Engineer: The site on this 4'-phosphopantetheinyl transferase domain-containing protein from Eurotiomycetes mixes greasy side chains with charged ones, mostly arginine and lysine. How does a minibinder cover the former without stranding the latter away from water?

The target is: MRRIAFPCSLSVGTDVVYLPRIRRLISKREGRNLIPFAKRILHPLEIRDLSHRHPQWQAQHEKSCVDSESLIKWLGGRFAAKEAARKAMGATTLGWKDVRVEVKGSGEPQIICAIRDIENENIEREAKLSLSHDGDYVVATVLAAATPEISTSRALQDIKSS

The starting binder is: MEKELEELLKLLDSFNFENKKLREALEEFIKAKFDFKSGDKDPDFDLDEAMDAFSIKARSSNGDGSISELDVLEIEFDVSNKVEEVLKKNKK

Here is the predicted structure of the unmutated complex.
Amino acid sequence: MRRIAFPCSLSVGTDVVYLPRIRRLISKREGRNLIPFAKRILHPLEIRDLSHRHPQWQAQHEKSCVDSESLIKWLGGRFAAKEAARKAMGATTLGWKDVRVEVKGSGEPQIICAIRDIENENIEREAKLSLSHDGDYVVATVLAAATPEISTSRALQDIKSS
Amino acid sequence: MEKELEELLKLLDSFNFENKKLREALEEFIKAKFDFKSGDKDPDFDLDEAMDAFSIKARSSNGDGSISELDVLEIEFDVSNKVEEVLKKNKK
Repeated sequence: MRRIAFPCSLSVGTDVVYLPRIRRLISKREGRNLIPFAKRILHPLEIRDLSHRHPQWQAQHEKSCVDSESLIKWLGGRFAAKEAARKAMGATTLGWKDVRVEVKGSGEPQIICAIRDIENENIEREAKLSLSHDGDYVVATVLAAATPEISTSRALQDIKSS
Repeated sequence: MEKELEELLKLLDSFNFENKKLREALEEFIKAKFDFKSGDKDPDFDLDEAMDAFSIKARSSNGDGSISELDVLEIEFDVSNKVEEVLKKNKK
């Protein structure tokens, strides 16, 4: 009896977000948690996207975005996507700004993840993303490729040299 | 200042963590945030670093999945708000 390995080097991550949890967090301190939340979890390019969707999202008055269903859904989606990406890539040290959601010309979203390779150079990796909403929930699934062989080749070389 | 820090450390009891490593990580974050707000430091750089350190430790200590990333964010903001409150309230 023999186990056959999974035939390709892929990893999957999923995350589910209950949108009222996002709304509650953002609404604390009379809506003053929205700006810290967005700036904490979003990449600068995603802040630009947010500003295009909700041009007055940083205005802190009674009519601010904290009650916007569209804003909550968008932020929850980005949160879920980044969590799913972290799980798919197996990297608990990935920060919020190391991962961003990018929408292609087709309208299809994808993950862009900034990772330093073994030579400490910044590279970007793409990953597949699927988002789904139902009621108060958003689900994100990320499919990511395995780590490049460059790091593995250097580790093998070091062992042989010793 | 030690009086304010002792008041802040009572937050540890309000969170009622069973996980000792998570409790220790939270204590470290409270101390770092207090030092940040009471000192003359670059706020944006130090703050993000302290929040990331707590988040990483919380993830590493979260073996049974009892604390979500939203819970971690909520704690980060609650601590930040409480530190600001205590420093304002006890300033003479």

Analyst: Structures and outcomes here are all computed, so each verdict reflects a predicted interface, not an assay. Each round alters the parent, the best binder so far. Substituted residues are always the binder's, and the partners they touch are the target's.

Engineer: We begin with L70->H and E76->I in helix 4. L70 rests against R21, I22 and F79, while E76 forms a salt bridge with R40. What happens?

Analyst: The design scores far below the parent. There is no reliable pose from which to read new contacts. Putting a polar ring on a greasy patch and removing a charge pair could both hurt.

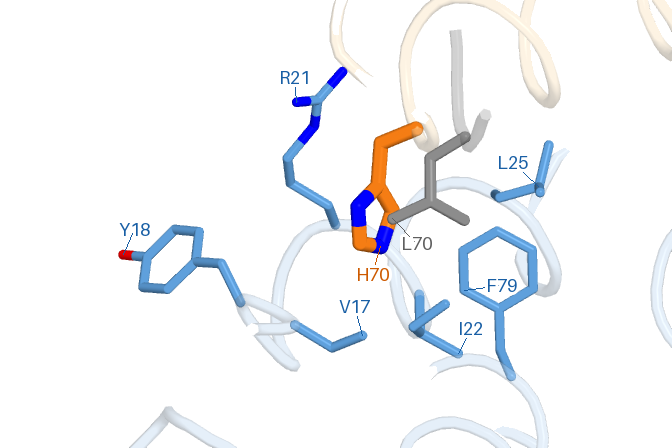
L70->H beside target R21, I22, L25 and F79, with the old side chain gray, the new one orange and target residues blue. Here and below, any dashes link polar atoms that lie close in one sampled model; the text counts only contacts that most of the models share.

Engineer: What about I56->Q and E69->A? I56, in helix 3, touches T93. E69, in helix 4, lies against F79 and E83.

Analyst: This scores above the parent and replaces it. Q56 still touches T93, and A69 keeps F79. Binder R59 gives up a hydrogen bond to the backbone of target T92 and pairs with E83. Removing an acid beside another acid probably helps, though Q56 may contribute.

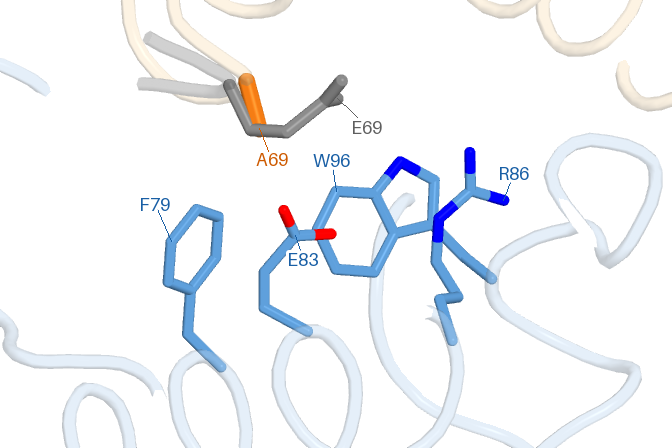
E69->A near target F79, E83, R86 and W96.

Engineer: Next come F77->Q and D78->S in helix 4. F77 sits against L25, P36, F37 and R40, and D78 pairs with K28.

Analyst: The result falls below the parent. Q77 hydrogen-bonds to target N33 instead of covering the greasy patch, and S78 only grazes K28. One polar contact seems a poor return for the lost packing and salt bridge.

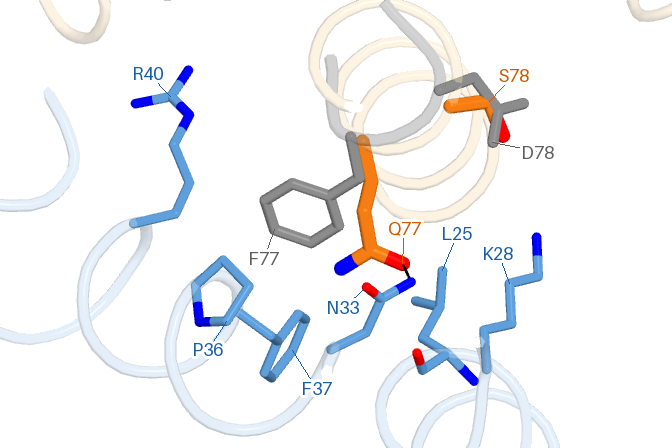
F77->Q and D78->S with target L25, K28, N33, P36, F37 and R40.

Engineer: And D71->P with F77->S? D71, also in helix 4, forms a salt bridge with R21, and F77 covers that same patch.

Analyst: That scores far below the parent. P71 rests on R21 without a charge to offer, and S77 hydrogen-bonds to target N33. Serine likely leaves the patch bare, and proline may also disturb the helix.

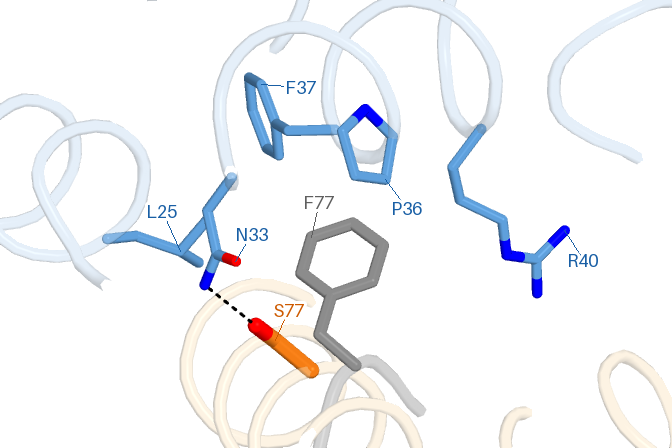
F77->S near target L25, N33, P36, F37 and R40.

Engineer: In helix 3, take Q56->V and R59->D. Q56 touches T93, while R59 pairs with E83 but lies near the positive R86.

Analyst: The pair comes in below the parent. Neither new residue holds a steady target contact. Aspartate might seem suited to R86, but it is short and cannot pair with E83, so I suspect the lost reach and pairing matter.

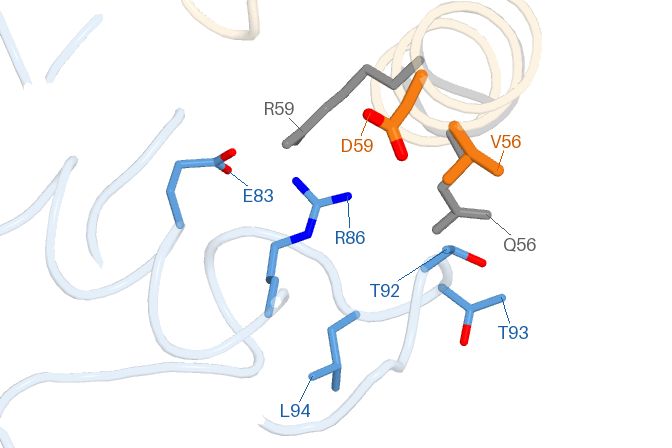
Q56->V and R59->D near target E83, R86, T92 and T93.

Engineer: How about D44->E and D52->N? D44 is in a loop with no steady partner, and D52, in helix 3, forms a salt bridge with R40.

Analyst: It scores about level with the parent, which stays. E44 finds no partner either, and N52 hydrogen-bonds to R40. A neutral polar group appears adequate here, perhaps because binder E76 still supplies a countercharge.

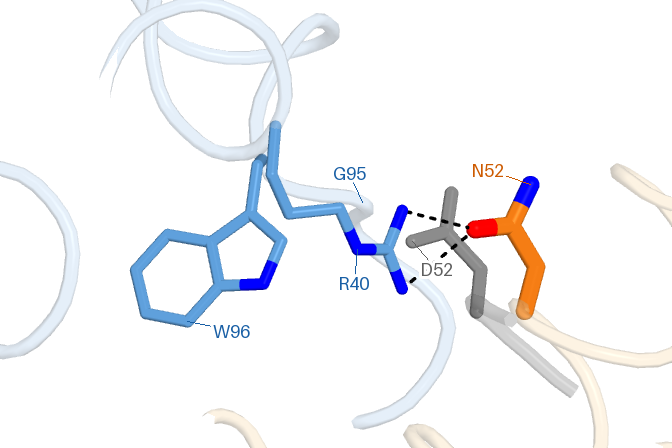
D52->N beside target R40, G95 and W96.

Engineer: Now F77->W alone, where phenylalanine meets L25, P36, F37 and R40.

Analyst: It lands far below the parent. W77 keeps L25, P36 and F37 but loses R40. Binder L73 loses target I41, and binder E74 loses its salt bridge to K28. The larger ring probably displaces its neighbors, so being hydrophobic is not enough.

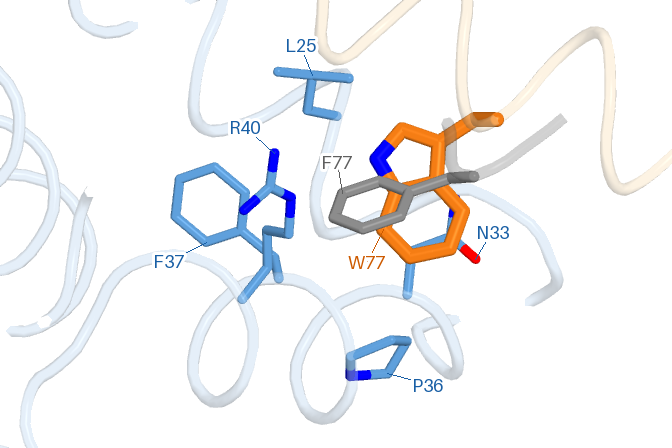
F77->W against target L25, P36, F37 and R40.

Engineer: What of S68->D with F77->L? S68, in the loop before helix 4, only brushes R21, and F77 still has its usual partners.

Analyst: This one scores above the parent, and both substitutions carry forward. D68 forms a salt bridge with R21, while L77 retains L25, P36 and F37. The added charge pair, an easier fit for leucine, or both could explain the gain.

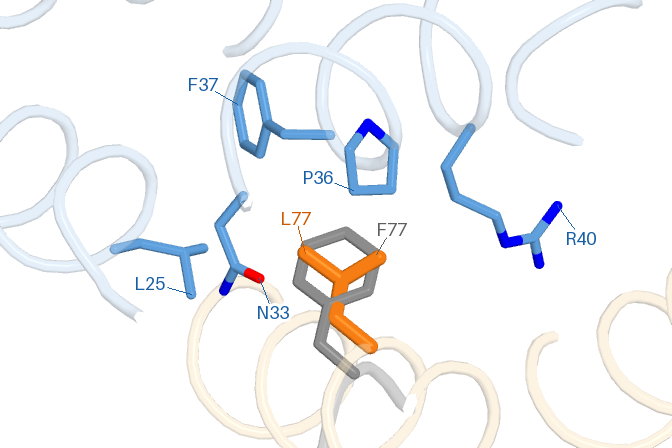
F77->L against target L25, P36, F37 and R40.

Engineer: Then there is K33->L. Binder K33 is in helix 2 and has no steady target contact.

Analyst: The design scores above the parent and takes its place. L33 has no steady contact either, but binder D48 now meets target K97 in a salt bridge. The effect seems indirect, perhaps through helix packing or reduced positive charge; the contacts don't establish the cause.

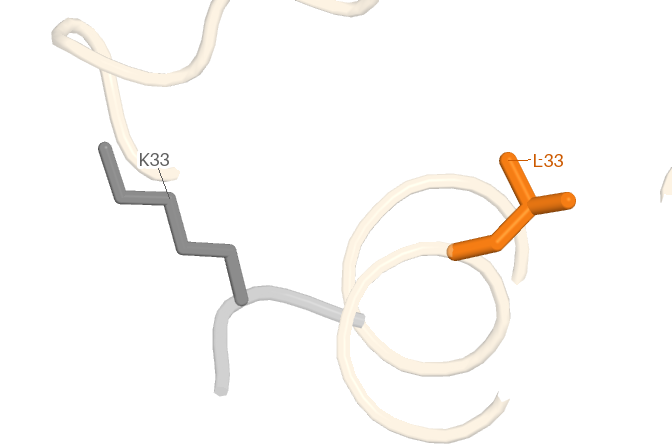
K33->L, with the old binder laid onto the new pose and no target residue close enough to draw.

Engineer: Consider D68->E and L77->E. D68 pairs with R21, and L77 covers L25, P36 and F37.

Analyst: Together they score below the parent. E68 holds no steady contact, and E77 only skims target N33 and P36. The longer acid at 68 may miss its partner, while a charge at 77 likely suits the greasy surface poorly.

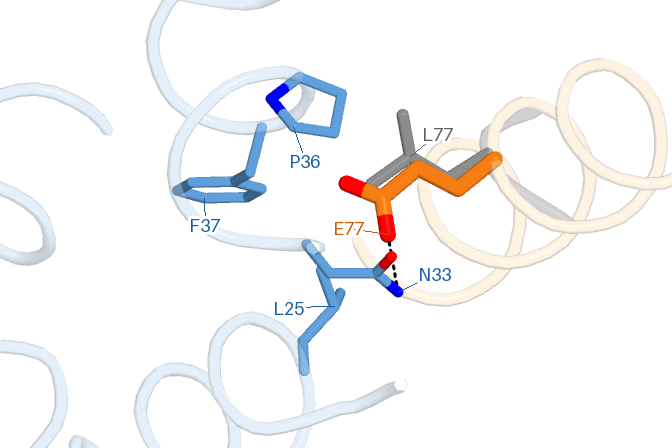
L77->E near target L25, N33, P36 and F37.

Engineer: What do D71->A and L73->R do? D71 pairs with R21. L73, in helix 4, nestles among L25, F37, R40, I41 and F79.

Analyst: They put the design far below the parent. A71 hardly reaches R21. R73 hydrogen-bonds to the P36 backbone and still touches F37 and R40, but loses L25, I41 and F79. Positive charge beside R40 is a plausible penalty, on top of the lost packing and salt bridge.

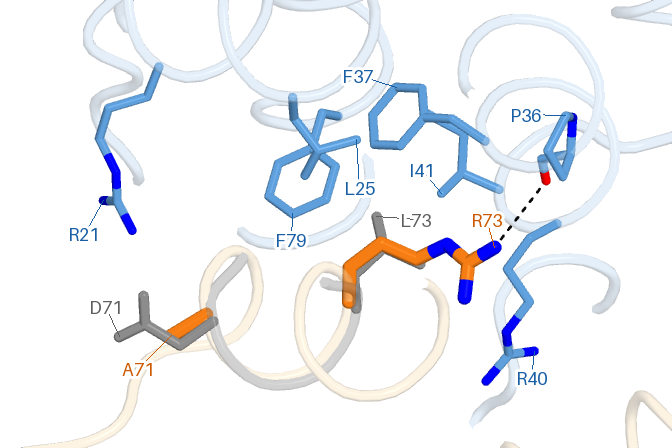
L73->R and D71->A with target R21, L25, P36, F37, R40, I41 and F79.

Engineer: And L22->I with I67->L? Binder L22 is in helix 2 and I67 in a loop, both without steady target contacts.

Analyst: The score is essentially unchanged, and the parent remains. Neither replacement gains a partner, as might be expected of such mild swaps. The backbone hydrogen bond between binder M51 and target R40 disappears, suggesting it is not decisive alone.

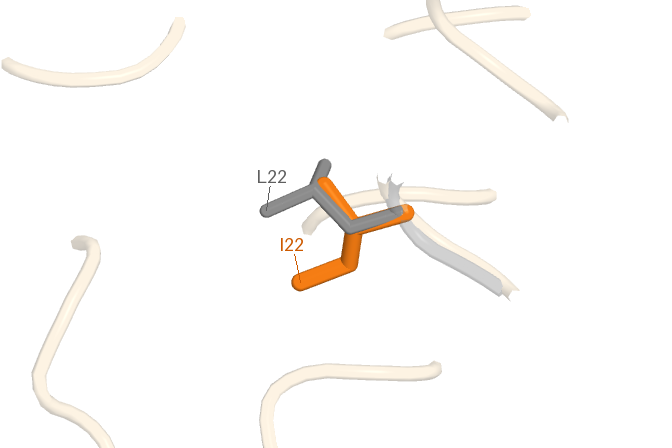
L22->I, with no target residue close enough to draw.

Engineer: Next are D52->Y and L73->F. D52 pairs with R40, and L73 occupies the hollow lined by L25, F37, I41 and F79.

Analyst: This scores far below the parent. Y52 leaves R40 for R86 and T92, hydrogen-bonding to the backbone from A91 to T93. F73 gains W96 but loses L25, as does binder L70. The bulky rings may shift the binder, and new contacts evidently need not mean a better fit.

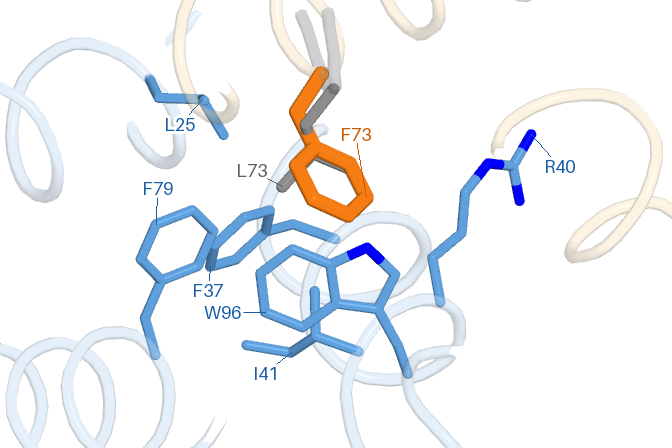
L73->F among target L25, F37, R40, I41, F79 and W96.

Engineer: How do D52->H and L70->S fare? D52 has its R40 salt bridge, and L70 now touches R21, I22, L25 and F79.

Analyst: They score below the parent. H52 hydrogen-bonds to the T93 backbone, and S70 to R21. Those bonds probably cannot make up for leaving R40 and uncovering the greasy surface beneath leucine.

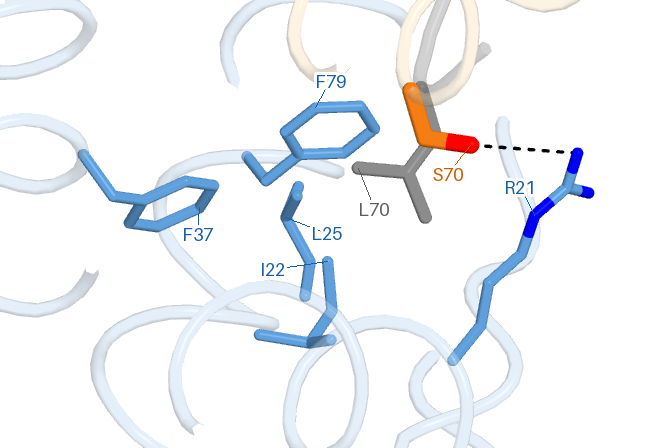
L70->S near target R21, I22, L25, F37 and F79.

Engineer: Suppose D52->N comes with A69->Y. D52 pairs with R40, and A69 now rests against E83.

Analyst: The combination ends up below the parent. N52 hydrogen-bonds to R40, Y69 lies against E83 and R86, and binder M51 loses its backbone bond to R40. Since N52 was tolerated in an earlier parent, tyrosine's bulk is the likelier cause, though it is not isolated.

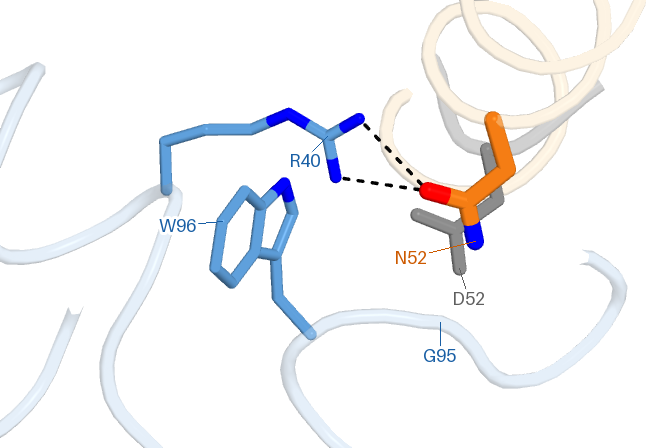
D52->N near target R40, G95 and W96.

Engineer: What about Q56->T and L77->W? Q56 touches T93, and L77 lies on L25, P36 and F37.

Analyst: The design scores far below the parent. T56 hydrogen-bonds to the T92 backbone. W77 keeps P36 and F37, but both it and binder L70 lose L25. Crowding by tryptophan would fit its earlier result alone, although T56 may share the cost.

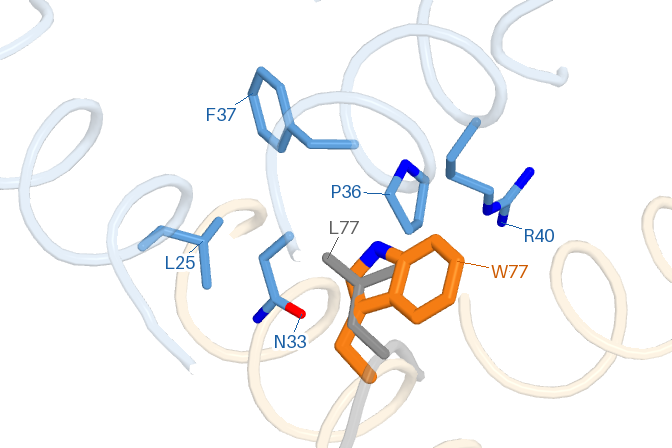
L77->W near target L25, N33, P36, F37 and R40.

Engineer: Which design is best overall?

Analyst: The one carrying K33->L, I56->Q, S68->D, E69->A and F77->L. It scores far above the start, with a confidently predicted interface.

Its sequence is: MEKELEELLKLLDSFNFENKKLREALEEFIKALFDFKSGDKDPDFDLDEAMDAFSQKARSSNGDGSIDALDVLEIELDVSNKVEEVLKKNKK

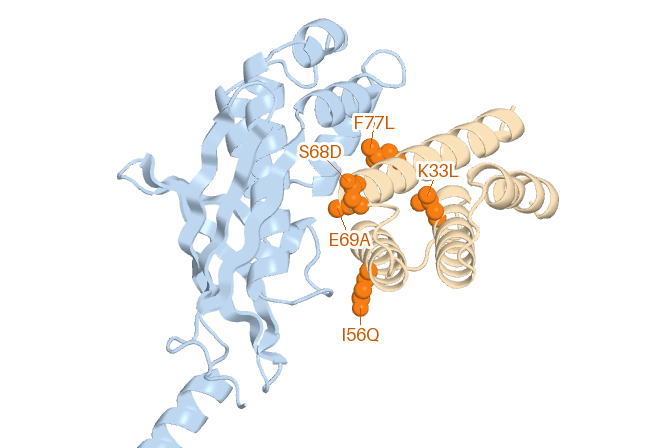
The final complex, with the target pale blue, the binder pale orange and side chains that differ from the start as orange spheres.

Engineer: So what does this target want from a binder?

Analyst: The predictions favor a hydrophobic stripe of moderate size on helix 4, with binder L70, L73 and L77 covering target I22, L25, P36, F37, I41 and F79. Phenylalanine also serves at 77, but tryptophan alone is strongly disfavored. Designs with polar or charged residues in the stripe, or phenylalanine at 73, all score lower, though each carries another substitution.

Around the stripe, the predictions favor acids facing the target's bases: binder D68 and D71 at R21, E74 and D78 at K28, D52 and E76 at R40, and D48 at K97. Asparagine can apparently stand in at 52. Near target E83, they favor a small neutral residue at binder 69 and arginine at 59, with Q56 resting on T93 and leucine at 33 away from the interface. Avoid like charges beside target E83 or R40, oversized rings, and trading hydrophobic cover for a stray hydrogen bond.